A binder for this site on a bacterial DUF952 domain-containing protein has to satisfy a chemically mixed surface. Charged side chains, which are costly to bury without a partner, lie among tyrosines, histidines and small nonpolar residues spread over helices, strands and loops. All structures and binding outcomes described here were computed rather than measured.

Target sequence: MHSVIYRLAEAHDWEAARTSGSFASTDLTAEGFIHCCTAAQIAAVANRYYQGYAMLVLLEIDEHRLSAPLRWEDLRQAGEAYPHVYGRIPYAAIRRRLLLRPGPDGRFTAPQRVPQTDPSGQYPTIQAT

Starting binder, a 63-residue minibinder: MTKEEMLAELRKIEAEAKKKGDTRLAGNVEAAILEVQDPDALKDIVAMYRRELEEGKPPKPSR

Backbone model:
């Protein structure tokens, strides 16, 4: 029922998806999948990989509208799985777009308009283990 | 700077990025013009994108 994942994107990649009908970024080409996250993981990913960015676009993605495999993986073996999409994400799968900016200290927090629900309640049971 | 002046500066940054063929920066700047309403946020964004246009993207950790 509540089957959403999130992508922290640069605005130019979102604009390209608006015109082309599907979203991708350089990680798909370089690694074979698009890095996504849960609502609870947004701030950690933003602060780890996007320090120094003036703004990010947060894409809310409906898992059930994906056209490529979704896998929940812990490839760094850090004890936490992340959703990875093994192909382009259809524009129609993107439910909404939110602006994410760092605070005055340069750090990101999850926007107030993204619920911080328990990720285990939103994962497919087979992939969340 | 007024909000109008900050937006005009971002349009200049976008135009210069396009002239350099930097479509990543141009697209990111265009998004800021369209989406950011807070004048304090715009002030920071102008400074950051002006620096990026002139100096390039700051280094960051590998993924």
């Amino acid at each position: 029922m509540h089957s959403v994942i999130y992508r922290l994107a640069e605005a130019h990649d979102w604009e390209a998806a608006r015109t082309s009908g599907s979203f991708a970024s350089t990680d798909l080409t370089a690694e074979g999948f698009i890095h996504c996250c849960t609502a609870a993981q947004i701030a950690a990913v933003a602060n780890r990989y996007y320090q120094g960015y003036a703004m990010l676009v947060l894409l809310e993605i409906d898992e059930h509208r994906l056209s490529a495999p979704l896998r929940w993986e812990d490839l760094r073996q850090a004890g936490e799985a992340y959703p990875h999409v093994y192909g382009r994400i259809p524009y129609a799968a993107i439910r909404r777009r939110l602006l994410l900016r760092p605070g005055p200290d340069g750090r990101f927090t999850a926007p107030q308009r993204v619920p911080q629900t328990d990720p285990s309640g939103q994962y497919p049971t087979i992939q969340a283990t | 700077m007024t909000k109008e002046e900050m937006l005009a500066e971002l349009r200049k940054i976008e135009a210069e990025a396009k002239k350099k063929g930097d479509t990543r920066l141009a697209g990111n700047v265009e998004a800021a013009i369209l989406e950011v309403q807070d004048p304090d946020a715009l002030k920071d964004i102008v400074a950051m994108y002006r620096r990026e246009l002139e100096e390039g993207k700051p280094p960051k950790p590998s993924r």

Each variant was made from the baseline, the best design up to that point, and compared with it. Substitutions always refer to the binder, and target residues are labelled as such.

## Variant 1: R24->L

R24, in binder helix 2, formed a salt bridge with target E10 and lay against target H12. On this prediction, R24->L would make binding weaker. The variant could not be placed reliably on the target. Leucine cannot pair with a carboxylate, so the lost salt bridge was a likely cause.

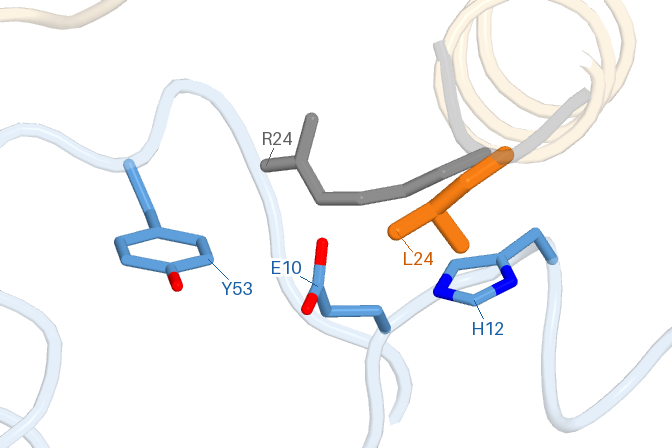
R24->L, overlaid on the earlier pose near target E10, H12 and Y53, with the old side chain gray, the new one orange and target residues blue. The close-ups each come from a single predicted structure, whose polar contacts are dashed; some don't hold up in repeat predictions, and the text doesn't count them.

## Variant 2: N28->F

N28, also in helix 2, hydrogen-bonded to target E10 and to the backbone of target A11 and H12. The N28->F variant was predicted to be a worse binder than the baseline. Its placement was uncertain, but a bulky ring with no polar groups would presumably leave those partners unsatisfied.

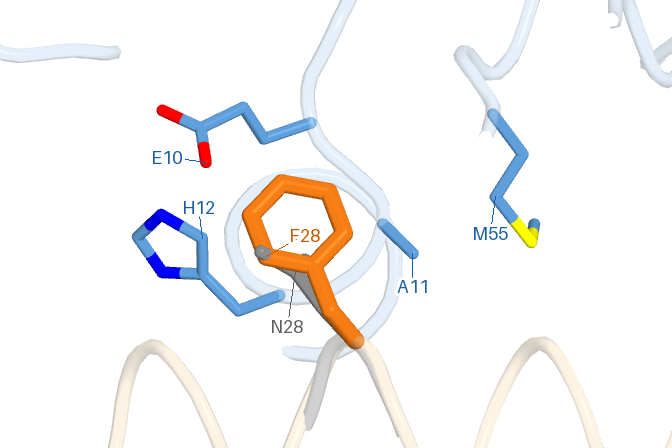
N28->F, overlaid on the earlier pose near target E10, A11 and H12.

## Variant 3: M48->L and Y49->W

Binder M48 and Y49, in helix 3, both rested on target A54. Computationally, the binder carrying M48->L and Y49->W bound less favorably than the baseline. No dependable pose emerged. Branching or added bulk may have spoiled the fit, though neither substitution was tested alone.

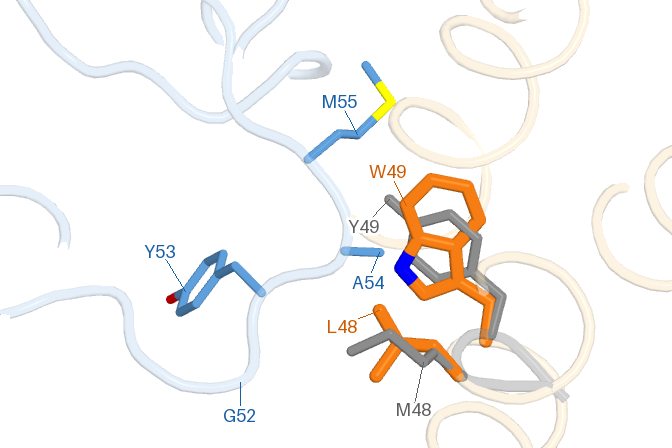
M48->L and Y49->W, overlaid on the earlier pose near target G52, Y53, A54 and M55.

## Variant 4: E35->Y

E35, in helix 2, formed a salt bridge with target R97. The model flagged E35->Y as probably much tighter than the baseline, and it was carried forward. The tyrosine only grazed target W14 and L99, contacts too slight to explain the gain.

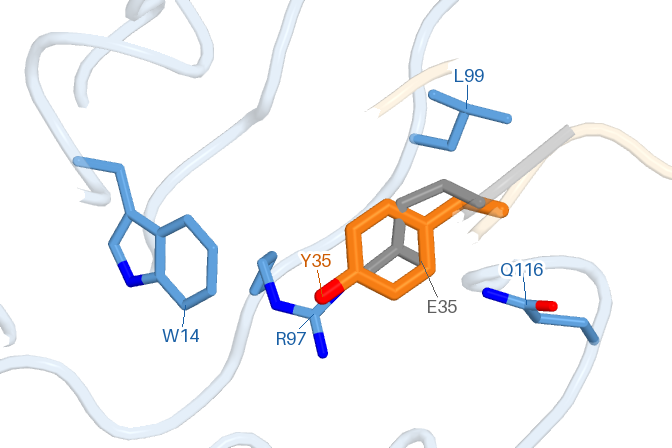
E35->Y near target W14, R97 and L99.

## Variant 5: E52->Q

E52, in helix 3, had no persistent contact with the target. For predicted binding, E52->Q was strongly detrimental. Glutamine made no lasting contact either. Binder I45 shifted from target R101 to M55, while binder R24 and D44 gained salt bridges to target D13 and R101, respectively. These changes did not explain the loss, which may have been an indirect effect of removing a charge.

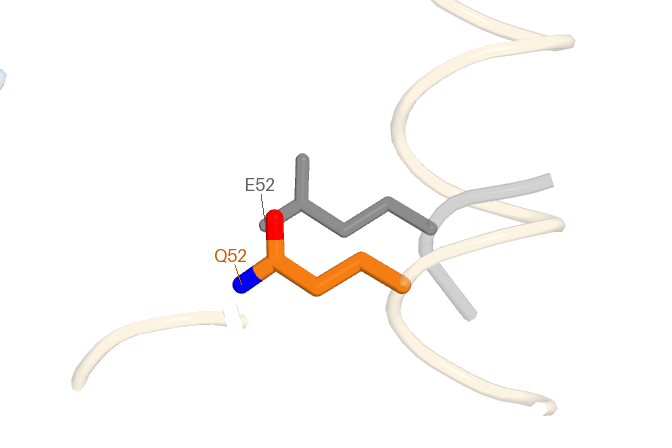
E52->Q, with no target residue close enough to be drawn.

## Variant 6: R24->Q

R24 still paired with target E10 and leaned on target H12. With R24->Q, predicted binding weakened greatly relative to the baseline. The complex could not be modelled with confidence. Glutamine is polar but shorter and neutral, so polarity alone apparently could not replace the salt bridge.

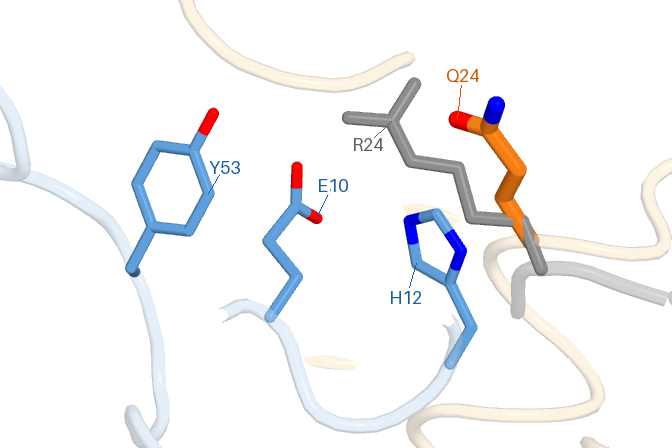
R24->Q near target E10, H12 and Y53.

## Variant 7: R24->K

Lysine next replaced the arginine that contacted target E10 and H12. On this prediction, R24->K would make binding much weaker. Lysine stayed against target H12 but missed E10 despite its positive charge. The pairing probably depended on arginine's longer reach and flat guanidinium group.

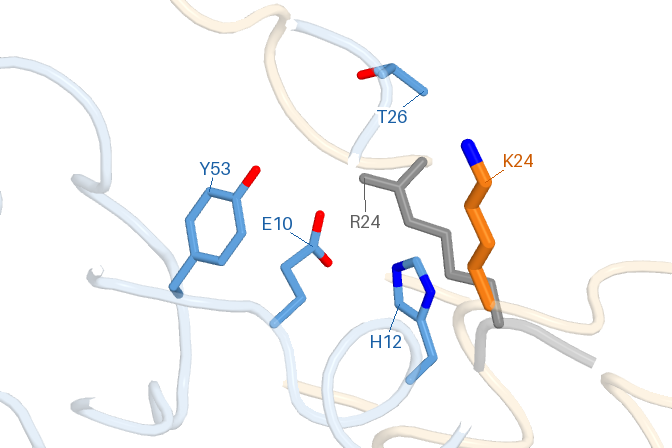
R24->K near target E10, H12, T26 and Y53.

## Variant 8: S62->R and R63->W

In the binder's C-terminal tail, S62 brushed target Y49, while R63 lay against target H35 and Y49, close to the like charge of target R7. The variant with S62->R and R63->W was predicted to be a better binder and became the baseline.

R62 made only glancing contacts with target E31, Y49 and R76. W63 nestled among target H35, C36, V45, Y49 and Y50, hydrogen-bonded to Y50, and used its backbone to bond to target R76. Filling an aromatic pocket and relieving charge repulsion plausibly helped, although the pair's separate contributions were unknown.

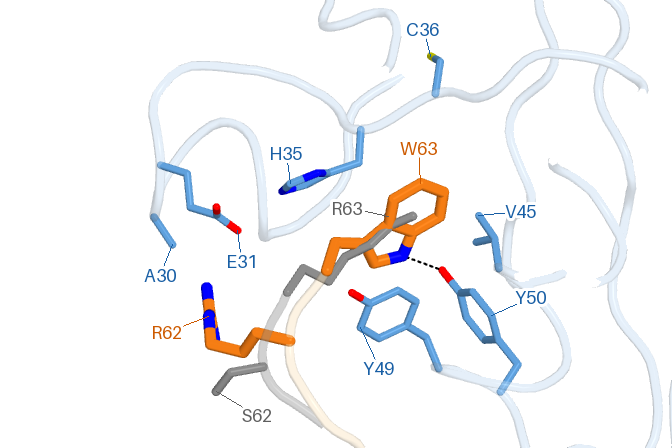
S62->R and R63->W near target E31, H35, C36, V45, Y49 and Y50.

## Variant 9: R24->A and K60->I

R24 contacted target E10 and H12, and K60, in the tail, lay along target Y49, Y50 and Y53. Computationally, the binder carrying R24->A and K60->I bound far less favorably than the baseline. A24 kept only target H12, I60 skimmed target Y50 and Y53, and binder W63 lost its hydrogen bond to Y50. Losing the salt bridge again could have sufficed, leaving the effect of isoleucine unresolved.

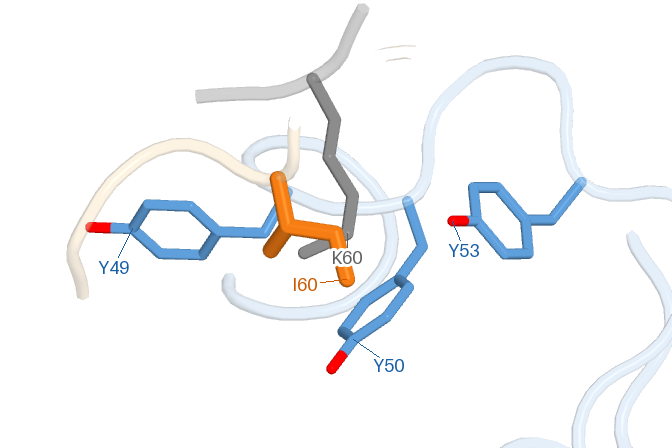
K60->I near target Y49, Y50 and Y53.

## Variant 10: Y35->E

Binder Y35 now rested against target I126. The reversion Y35->E was flagged as probably tighter than the baseline and was kept. The salt bridge to target R97 returned. Binder A32, M48 and P58 gained contacts with target M55, G52 and Y53, respectively, while binder K57 lost target E10 and Y53.

Both directions of this exchange had thus been predicted to help. The tail had changed in between, so the preference may have depended on how the whole binder was seated.

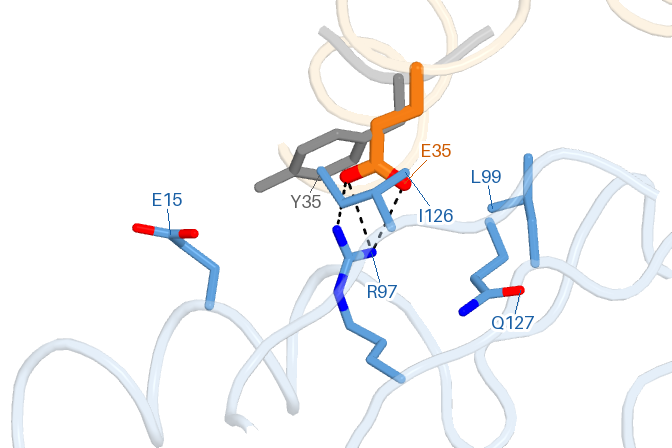
Y35->E near target R97, L99 and I126.

## Variant 11: N28->H and P58->L

N28 hydrogen-bonded to target E10, A11 and H12, and P58, in the tail, sat against target G52 and Y53. For predicted binding, N28->H with P58->L was strongly detrimental. With no trustworthy pose, the loss could not be traced to either position.

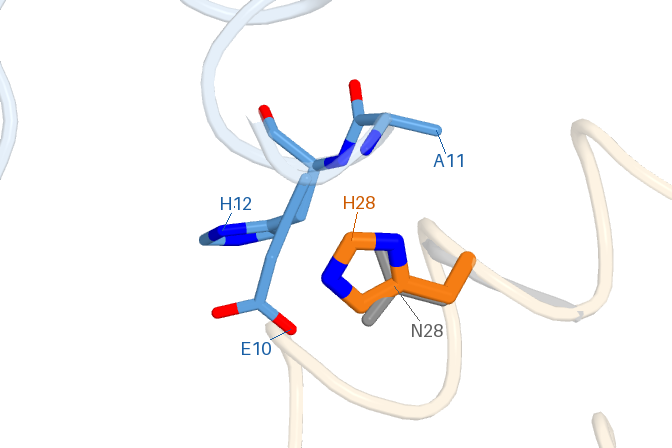
N28->H, overlaid on the earlier pose near target E10, A11 and H12.

## Variant 12: I45->H and P58->I

I45, in helix 3, leaned on target R101, and P58 on target G52 and Y53. With I45->H and P58->I, predicted binding weakened greatly. The binder's position was again uncertain. A more polar residue at 45 or a more flexible tail could each have been responsible.

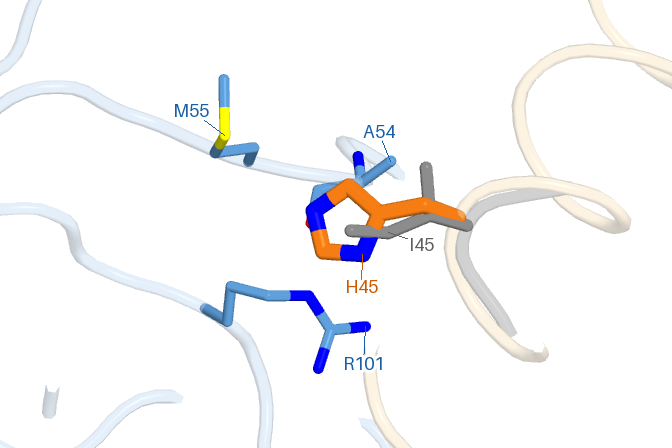
I45->H, overlaid on the earlier pose near target A54, M55 and R101.

## Variant 13: P58->F

Here only the proline touching target G52 and Y53 was replaced. On this prediction, P58->F would make binding much weaker. Phenylalanine retained target Y53 but not G52. Binder P59 gained a backbone hydrogen bond to target Y53, but binder T23 lost one to target H12, and I45 left target R101. Proline's compact, rigid ring probably helped seat both tail and helices.

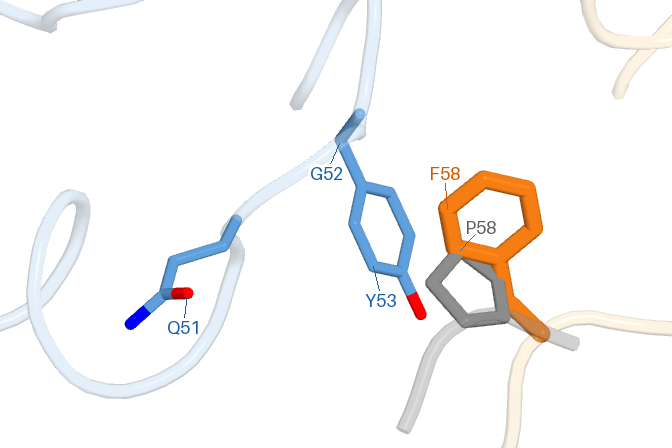
P58->F near target Q51, G52 and Y53.

## Variant 14: N28->H and A31->M

N28 bonded to target E10, A11 and H12, while A31, a helical turn away, lightly met target A11 and M55. The variant with N28->H and A31->M was predicted to be a far worse binder. M31 reached target A11, M55, V57 and L99. H28 kept a hydrogen bond to target E10, but the bonds to the target backbone disappeared, as did that from binder T23. The added nonpolar contact apparently could not compensate.

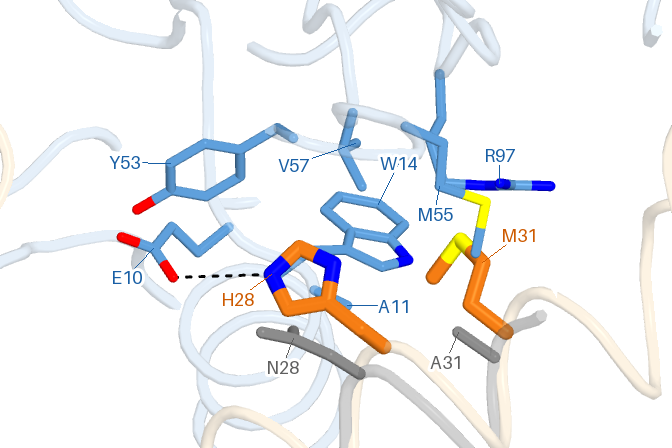
N28->H and A31->M near target E10, A11, M55 and V57.

## Variant 15: P58->L and P61->V

Binder P58 touched target G52 and Y53, and P61 touched target Y49. Computationally, the binder carrying P58->L and P61->V bound far less favorably than the baseline. V61 spread across target Y49, Y50 and Y53, but L58 lost target G52. Binder T23, A32 and I45 also lost contacts, suggesting that removing both prolines disturbed the wider interface.

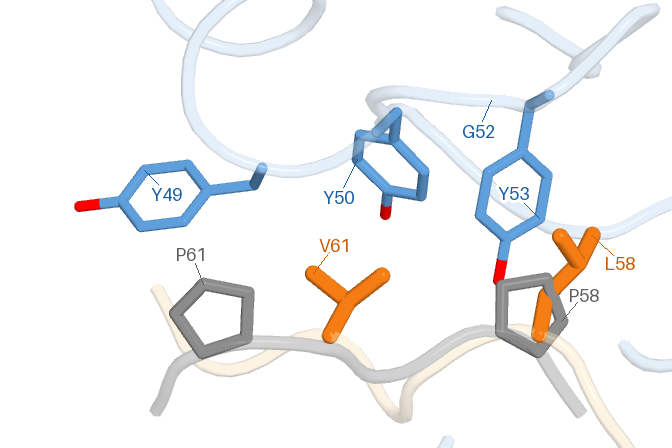
P58->L and P61->V near target Y49, Y50, G52 and Y53, with the old binder overlaid on the new pose.

## Variant 16: N28->H

The asparagine bonded to target E10, A11 and H12 was now replaced by histidine alone. N28->H was flagged as probably much looser than the baseline. No reliable pose was found. This substitution could by itself account for the losses in variants 11 and 14, probably because an imidazole ring could not reproduce the small amide's hydrogen-bond geometry.

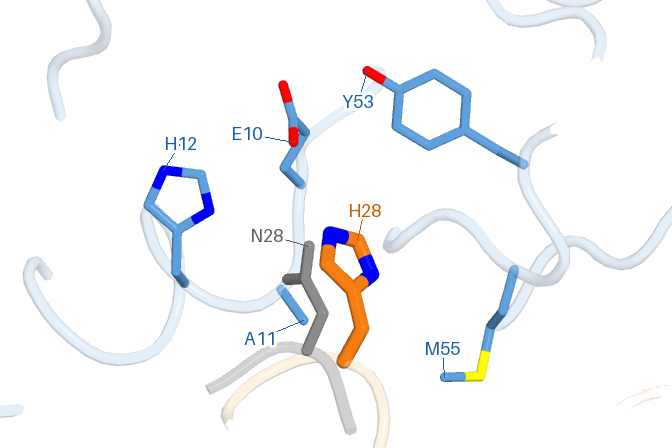
N28->H near target E10, A11 and H12.

## Variant 17: A31->M and P61->V

A31 grazed target A11 and M55, and P61 rested on target Y49. For predicted binding, A31->M with P61->V was detrimental. M31 contacted target A11, W14, E15 and M55, and V61 kept target Y49. Binder R62 gained a salt bridge to target E31, while K60 lost target Y49. The contacts offered no clear explanation, and neither substitution was isolated.

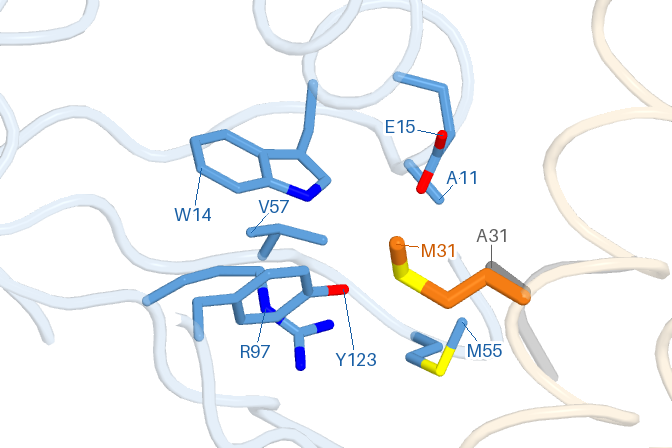
A31->M near target A11, W14, E15 and M55.

## What the target favors in a binder

The best design was variant 10. It differed from the start only by S62->R and R63->W, and was predicted to bind far better, with a confidently modelled interface.

Final binder: MTKEEMLAELRKIEAEAKKKGDTRLAGNVEAAILEVQDPDALKDIVAMYRRELEEGKPPKPRW

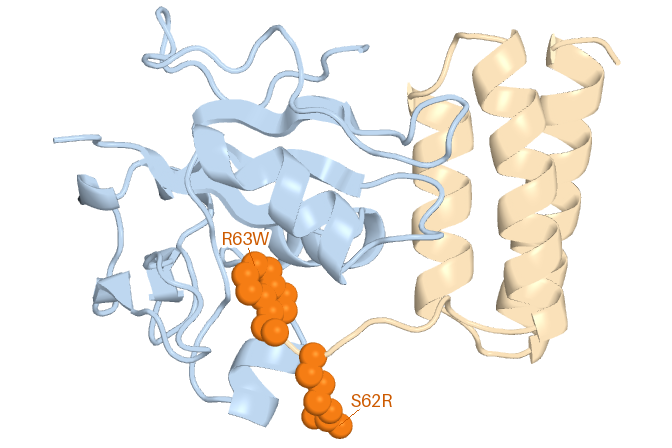
The final complex, with the target pale blue, the binder pale orange and the side chains that differ from the start as orange spheres.

The predictions favored precise polar chemistry in binder helix 2: arginine at 24 to pair with target E10, and asparagine at 28 to bond with E10 and the backbone of target A11 and H12. Glutamate at 35, facing target R97, was preferred once the tail had changed. In helix 3, the favored design kept largely nonpolar contacts, with A41 and I45 against target R101, and M48 and binder Y49 against target A54.

In the tail, the predictions favored proline at 58 against target G52 and Y53, with K60 and P61 along target Y49. They also favored tryptophan at 63, introduced together with R62, among target H35, V45 and Y49.

They disfavored replacing binder R24, even with lysine, putting a ring at 28, exchanging P58 for a larger hydrophobic residue, and neutralizing E52 despite its lack of steady contact. Extra nonpolar contact at 31 or 61 brought no predicted gain in the combinations tried.